# A nanobody against inosine triphosphate pyrophosphatase

The starting design was a nanobody (VHH) that sat against inosine triphosphate pyrophosphatase from Encephalitozoon cuniculi, with its CDR3 running alongside a target strand and its framework, CDR1 and CDR2 covering the end of a nearby helix.

Target sequence: MGRIYFATTNLKKLKEIRSLFEADIVHMNIPMVEIQASLERIVDHKLNQVVPCIGEGDAVIVDDTAVAFEGLYGFPGVYIKDFLRIGSRKISEIVGKIGNSNATAFCCLGIAHYRDGRVVKKVFFGELEGSIVESKEDGLEGFDYIFLPSGSSMCLGDMPVDEKNRISHRRIASKKLADYMASVGIIKAHGS

Starting nanobody: EVQLLESGGGEVQPGGSLRLSCAASGFTVSDYPMSWYRQAPGKQREWVSTILPDGITMYAESVKGRFTISRDNAKNTLYLQMSSLRAEDTAVYYCAKFDVSSGLIGGIVKRYWGQGTLVTVKP

Predicted starting complex, target first:
């Protein structure tokens, strides 16, 4: 079996990805340009930048996220990082005044790998429904600290890592990707 | 019509240097990711180095610090400067162009190869 890369410059994201897969994940430290497009197209564009950097038999994984606020008709979507620049507190205040706190978080994991001597690309989505709430404390920045998953008593950012990794949109996408990788022989199927 | 013509291979002593060239036609080298790959006898073709349109370069761990990828846009040519050559660098070296815009999700990324140039590092 070849190597499985995760392409990112974010070491915290790398640690999270490694905890979601049983296979050895090799870091590919490469900056990638993010275009303004749908989540799927952004991930595809990331894949196109890193597919020329893997050998035959290897695979490379990339990711991106989006958040759709129901009260904002799906905004910010893929622009969540830019939206967060106004501050997590300000965002929760806006949502409170609108009167609709419902939101959905999305993760898209993309993979490029060799199949019969050719390079193929696939994407896998995970989504998690929840609500936008006021962060627990001032100074906690990031989407995770204002997103309360449906059925949970705490925001993603306030959860122990193990609990977050059981329910997150990234975990949902990672399960689909792992099943695919096993089905095409990139990783071993369970029980072998 | 896309064509890639590698040259500059040959025999060299350990520790020596070679510069490989890949003359390209039918497209502009700086508009696409361009890579070098190599294949030793009985082994799979392995990635060596990539230069992206924006000039970012990447190297396989086995060649970092010894090989340098570059391009000359006026000559539409890709280069691989190899130094401190070792016996394990013996391989046929291939220039590759990736047409990443032709691939769709679920589809196949189209690749173009040259015929290769042989590099032999003597024992």
């Amino acid at each position: 079996m070849g190597r499985i890369y995760f392409a990112t410059t974010n070491l915290k994201k790398l640690k999270e990805i490694r905890s979601l897969f049983e296979a050895d994940i090799v870091h590919m430290n490469i900056p990638m340009v993010e275009i303004q497009a749908s989540l799927e197209r952004i991930v595809d564009h990331k894949l196109n930048q890193v597919v020329p950097c893997i050998g035959e038999g290897d695979a490379v994984i990339v990711d991106d996220t989006a958040v759709a606020f129901e009260g904002l008709y799906g905004f910010p979507g893929v622009y969540i990082k830019d939206f967060l620049r106004i501050g997590s507190r300000k965002i929760s205040e806006i949502v409170g005044k609108i009167g609709n706190s419902n939101a959905t978080a999305f993760c898209c994991l993309g993979i490029a790998h060799y199949r019969d001597g050719r390079v193929v690309k696939k994407v896998f989505f995970g989504e998690l429904e929840g609500s936008i709430v006021e962060s627990k404390e001032d100074g906690l920045e990031g989407f995770d600290y204002i997103f309360l998953p449906s059925g949970s008593s705490m925001c993603l950012g306030d959860m122990p890592v193990d609990e977050k990794n059981r329910i997150s949109h990234r975990r949902i996408a990672s399960k689909k990707l792992a099943d695919y990788m096993a089905s095409v022989g990139i990783i071993k199927a369970h029980g072998s | 019509e896309v064509q890639l013509l590698e040259s500059g291979g040959g025999e060299v002593q350990p520790g020596g240097s070679l510069r490989l060239s890949c003359a390209a036609s039918g497209f502009t080298v700086s508009d696409y990711p361009m890579s070098w790959y190599r294949q030793a006898p009985g082994k799979q073709r392995e990635w060596v180095s990539t230069i992206l349109p924006d000039g970012i370069t990447m190297y396989a761990e086995s060649v970092k610090g010894r090989f340098t990828i570059s391009r000359d846009n006026a000559k539409n040519t890709l280069y691989l400067q190899m130094s401190s050559l070792r016996a394990e660098d013996t391989a046929v070296y291939y220039c590759a162009k990736f047409d990443v815009s032709s691939g769709l999700i679920g589809g196949i990324v189209k690749r173009y190869w040259g015929q290769g140039t042989l590099v032999t590092v003597k024992p």

Residues are numbered sequentially along each chain, not by an antibody scheme. The binder's P33, S35, Y37, W47, T50 and F98 gathered around target P52, C53 and I54. In CDR3, G106, G107 and V109 paired backbone to backbone with target K121 and V119, while I105 reached target E40, D44 and V123. All structures and outcomes described here came from computation, and none was measured in an experiment.

## CDR2 and the end of the target helix

The first variant carried M58->Y in CDR2, where the methionine had rested against target I30 and C53. It was predicted to bind more tightly and became the best design so far. The tyrosine kept both contacts and added a hydrogen bond to the backbone of target P31. Probably its ring supplied the same nonpolar surface while holding a hydroxyl within reach of the loop.

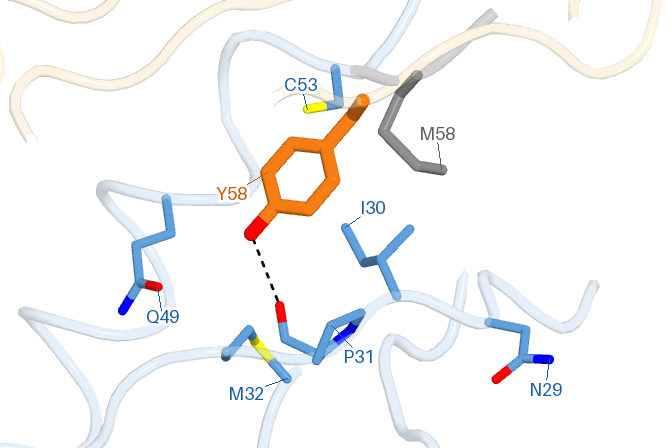
M58->Y beside target I30, P31, Q49 and C53, with the old side chain in gray, the new one in orange and target residues in blue. Throughout, dashed lines are the polar contacts of just the one model drawn; the text counts only contacts that most of the models share.

Y58->L replaced that tyrosine, which touched target I30, P31 and C53, with an aliphatic side chain. Computed binding went down sharply. The model could not place this nanobody reliably, so there were no contacts to interpret, although leucine could have offered neither the ring nor the hydroxyl.

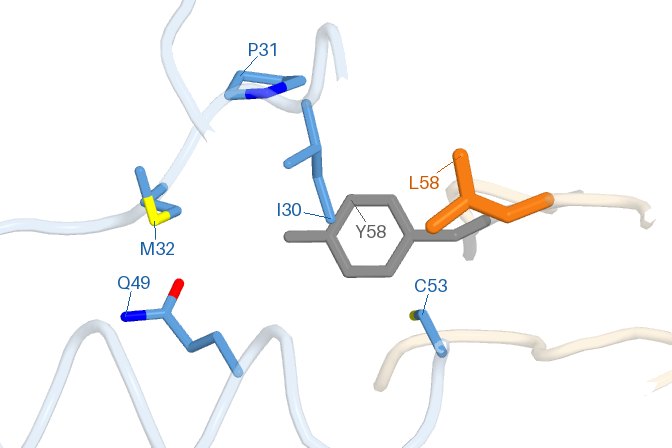
Y58->L near target I30, P31 and C53.

At the base of CDR3, F98->V shrank a side chain that lay against target P52. This variant ranked lower. Valine still touched P52, but the loop shifted farther along: binder L104 took over target E40 and D44 from I105, and target K121 gained a hydrogen bond from binder G103 while losing its packing with V109. The cost may have come from this rearrangement.

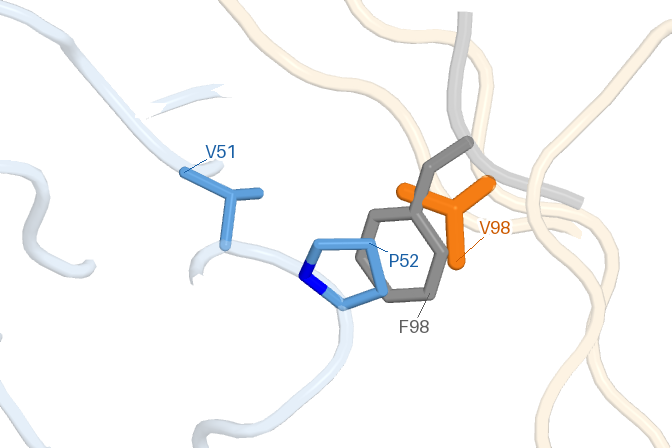
F98->V next to target V51 and P52.

S35->G in CDR1 came together with I56->Q in CDR2. The serine had hydrogen-bonded to the backbone of target P52, and the isoleucine had only grazed target V33. The pair was predicted to bind more weakly. Glycine made no lasting contact, and glutamine just brushed target P31. Losing the serine hydroxyl was a plausible cause, but neither mutation was tried alone.

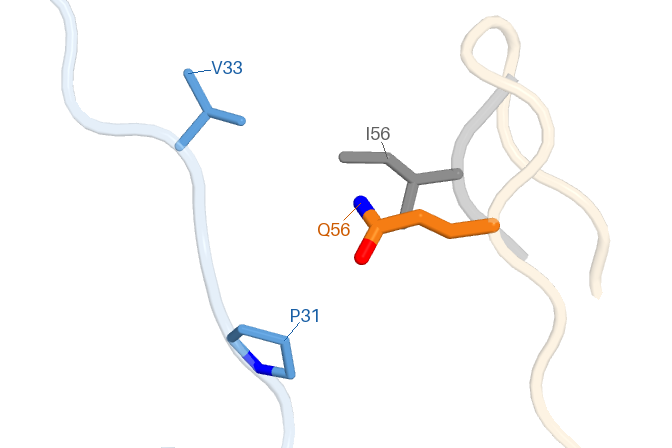
I56->Q with target P31 and V33.

Y58->V put a short, branched residue where tyrosine had spanned target I30, P31 and C53. By the model, it was much less likely to bind. Valine reached only I30, and binder L52 also came away from target Q49. The side chain seemed too short to bridge the target's loop and helix.

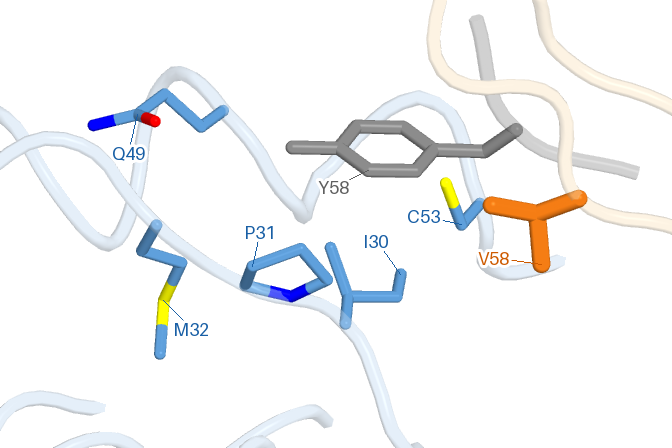
Y58->V facing target I30, P31, Q49 and C53.

## CDR3 along the target strand

The next variant combined F98->D and G106->D. The phenylalanine had contacted target P52, and the glycine had shared a backbone hydrogen bond with target K121. Computed binding went up, and both aspartates were carried forward alongside Y58.

D98 still touched P52, while D106 lay against target K122 and hydrogen-bonded to the backbone of V123. Binder I105 picked up target R41, and binder R111 gained hydrogen bonds to the backbone of target V51 and I54. In exchange, binder S35 and T50 lost their bonds to P52, and T50 left target C53. An acid beside a lysine and an arginine reaching backbone carbonyls both made chemical sense, but the gain could not be assigned to either mutation.

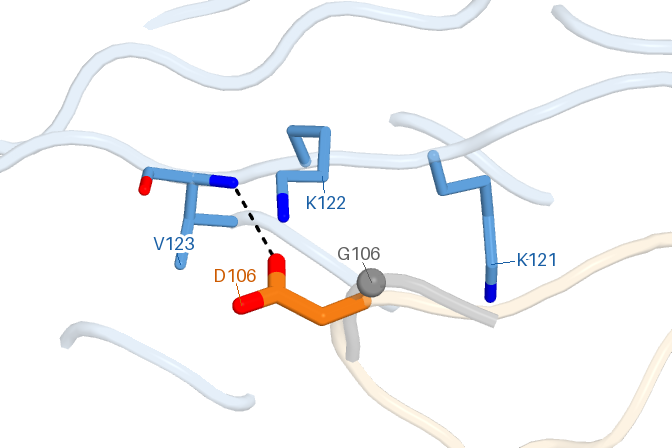
G106->D alongside target K121, K122 and V123.

V100->Q and R111->S changed both sides of CDR3. The valine had leaned on target N48, and the arginine had lain against target Y114 while bonding to the backbone of V51 and I54. The variant ranked far lower, and no dependable arrangement of the complex emerged. Serine was probably too short to replace the arginine's interactions, though the glutamine may also have contributed.

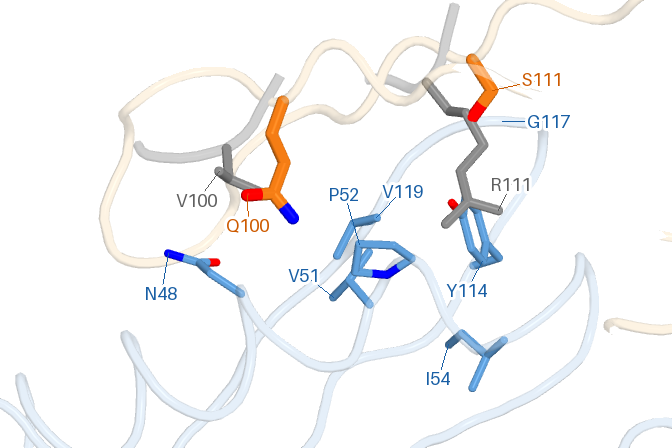
R111->S and V100->Q among target N48, V51, I54 and Y114.

S101->R was paired with L104->V. The serine had sat at the fringe of target D44, N48 and K121, and the leucine had bonded to K121 through its own backbone. Predicted binding was tighter, so both mutations joined the best design so far. R101 had no persistent partner on the target, V104 kept the backbone bond, and binder D98 lost its contact with target P52. These contacts did not explain the improvement.

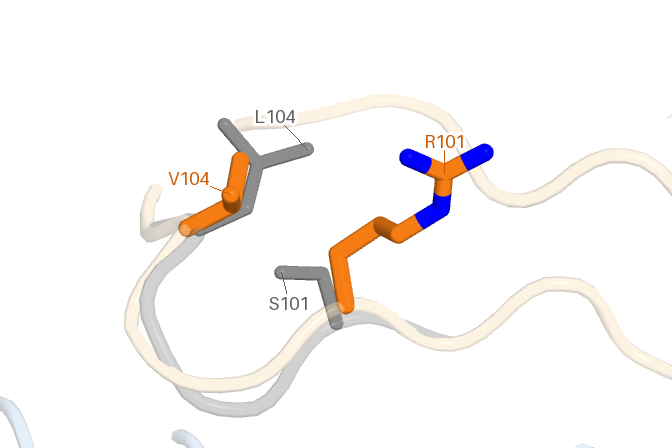
L104->V and S101->R, with no target residue near enough to be drawn.

## The CDR2 patch and the CDR3 loop

Y58->M and V104->L restored two starting residues. At this stage the tyrosine touched target I30 and bonded to the P31 backbone, and the valine's backbone bonded to target K121. The combination ranked lower. Methionine contacted I30 and C53 without the P31 bond, and leucine only skimmed K121, although binder V109 gained packing against target V119. Either lost hydrogen bond could have mattered.

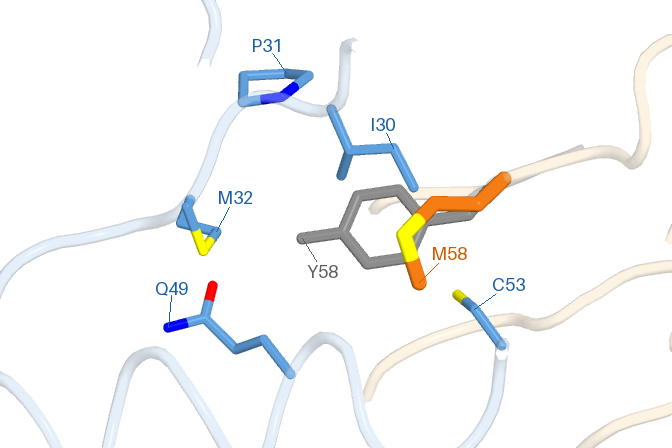
Y58->M close to target I30, P31 and C53.

Y58->I and I105->L altered the tyrosine at target I30 and P31 together with the isoleucine nestled among target E40, R41, D44 and V123. Computed binding fell steeply. I58 retained only I30, and L105 retained only E40 and D44. The result fitted the other losses of Y58, so it did not show how much the different branching at 105 cost.

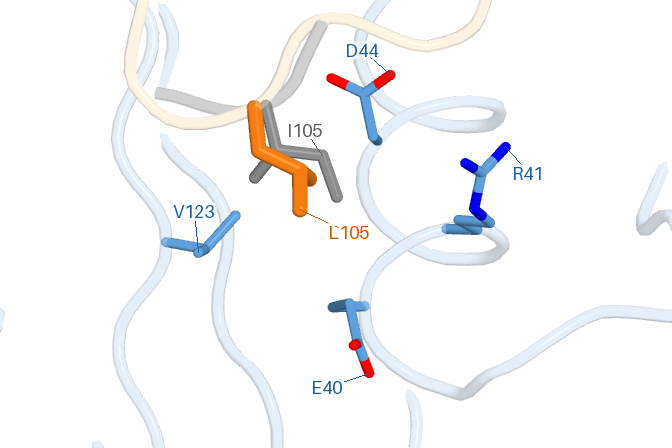
I105->L amid target E40, R41, D44 and V123.

D98->F and D106->N removed two negative charges. D98 had been touching target V51, and D106 had engaged target K122 and the V123 backbone. This variant was predicted to bind much more weakly. Asparagine preserved the contacts at 106, and phenylalanine touched V51 and P52. Binder S35, W47 and T50 regained hydrogen bonds to the P52 backbone, while R111 lost those to target V51 and I54.

This largely undid the exchange seen when the aspartates arrived. D98 may have helped position R111, and the charge of D106 may have mattered beside K122, but the two effects were not separated.

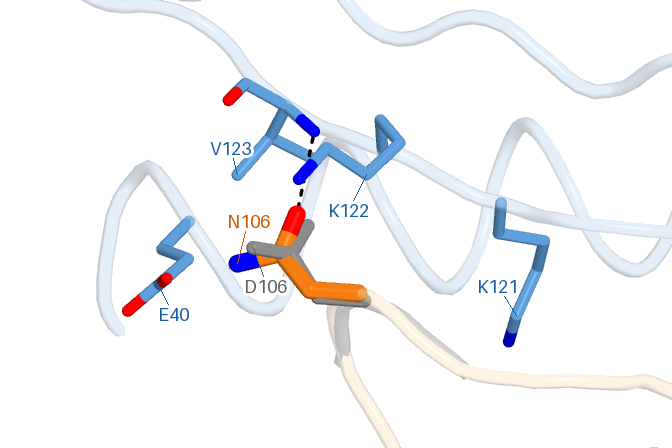
D106->N with target E40, K121, K122 and V123.

In CDR2, T50->L enlarged a small residue that sat against target P52. The model made this variant far less likely to bind. Leucine still touched P52, and new packing appeared between binder Y58 and target P31 and between binder D98 and P52. The contacts gave no clear reason for the drop, though crowding at the helix end was one possibility.

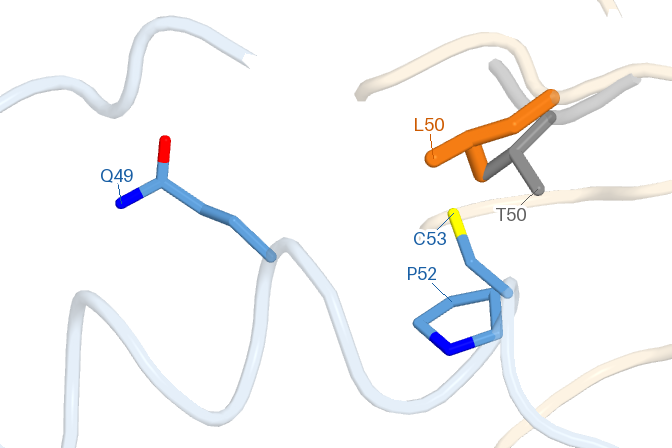
T50->L against target Q49, P52 and C53.

## The strand edge and its surroundings

I105->V and I108->T trimmed two CDR3 side chains. The first had contacted target E40, R41, D44 and V123, and the second R118 and V120. Computed binding was essentially unchanged, and the mutations were not kept. V105 held all its partners except R41, while T108 made only glancing contact with R118, V119 and V120. The full bulk of these isoleucines appeared to be dispensable.

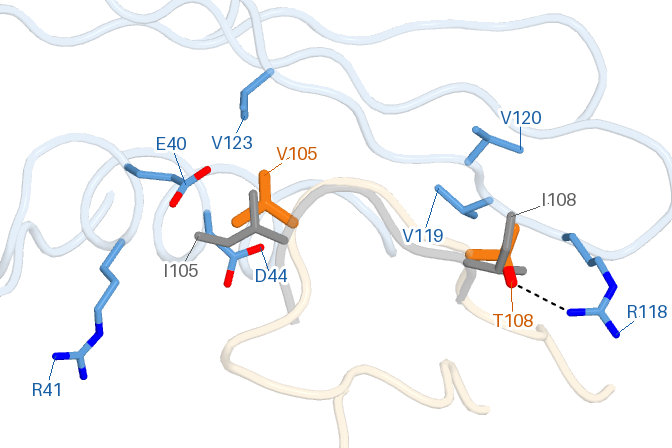
I105->V and I108->T with target E40, R41, D44, R118, V120 and V123.

G107->Y added a large ring to a residue whose backbone paired with target K121. The variant ranked lower. The tyrosine lost that pairing and lay only loosely by target V119, V120 and K121. Binder D106 lost its bond to target V123, and binder D98 and V109 lost packing against V51 and K121, respectively. New CDR2 contacts with target P31, V33 and Q49 did not make up the difference. Glycine probably allowed a close approach to the strand that tyrosine hindered.

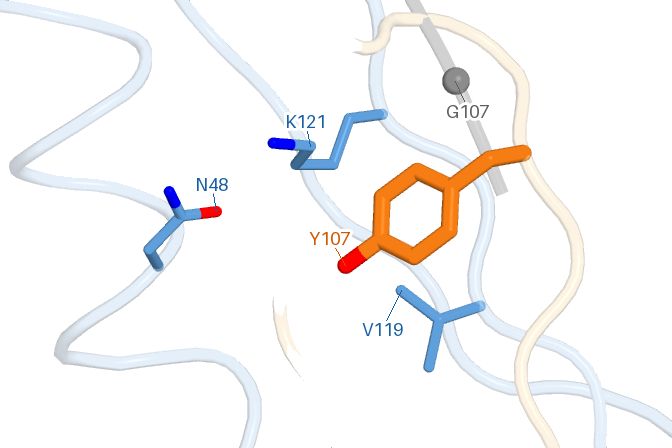
G107->Y near target N48, V119 and K121.

Y58->V was then combined with R101->Q. The tyrosine had engaged target I30 and P31, whereas the arginine had no stable contact. Predicted binding was far weaker. Valine again reached only I30, and glutamine grazed target D44 and K121. Binder R111 lost its packing against target Y114, while V109 gained some against V119. Since Y58->V alone had been very costly in an earlier design, it was the likelier cause.

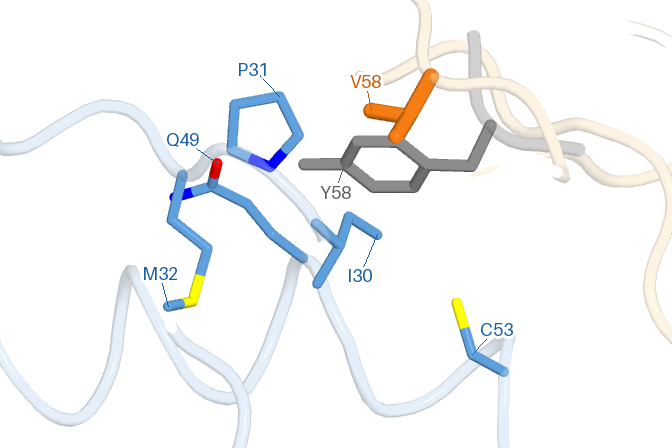
Y58->V beside target I30, P31 and C53.

I108->V removed a methyl group from the residue lying across target R118 and V120. It ranked about level with the best design so far and was not adopted. Valine kept R118 and gave up V120, which suggested that the V120 contact contributed little.

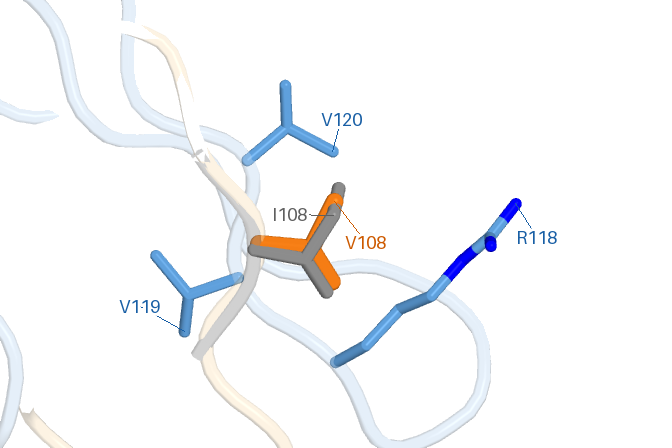
I108->V along target R118, V119 and V120.

## The interface as a whole

The best design overall carried M58->Y, F98->D, S101->R, L104->V and G106->D. It ranked far higher than the starting nanobody, and its interface was predicted with confidence.

Final nanobody: EVQLLESGGGEVQPGGSLRLSCAASGFTVSDYPMSWYRQAPGKQREWVSTILPDGITYYAESVKGRFTISRDNAKNTLYLQMSSLRAEDTAVYYCAKDDVRSGVIDGIVKRYWGQGTLVTVKP

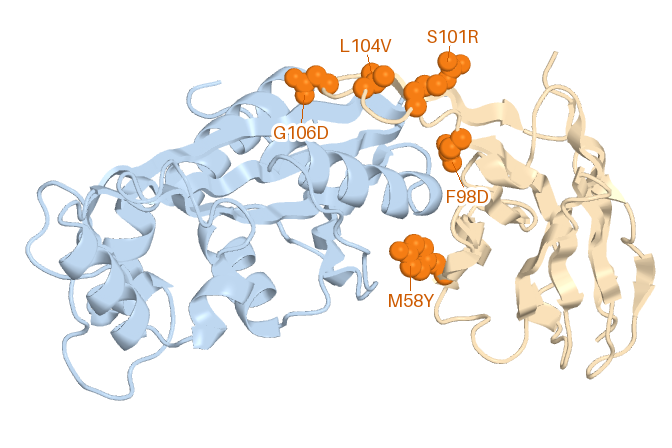
The whole final complex, with the target in pale blue, the binder in pale orange and the side chains that differ from the start as orange spheres.

The predictions favored a binder that held both the target's helix end and its strand edge. In CDR2 they favored tyrosine at 58, packing against target I30 and bonding to the P31 backbone, and a small threonine at 50 beside target P52. In CDR3 they favored glycine at 107 and backbone pairing from 107 and 109 to target K121 and V119. They also favored aspartates at 98 and 106, tested as a pair, with D106 beside target K122 and a long arginine at 111 reaching target V51, I54 and Y114. Isoleucine or a smaller beta-branched residue served at 105 and 108. R101 and V104 were favored together, for no evident structural reason.

The changes to avoid were aliphatic residues at 58, leucine at 50, valine at 98 and a bulky ring at 107. Replacing R111 along with V100, or removing both aspartates, also lowered computed binding greatly. Added contacts alone were a poor guide, since several variants gained them and still ranked lower.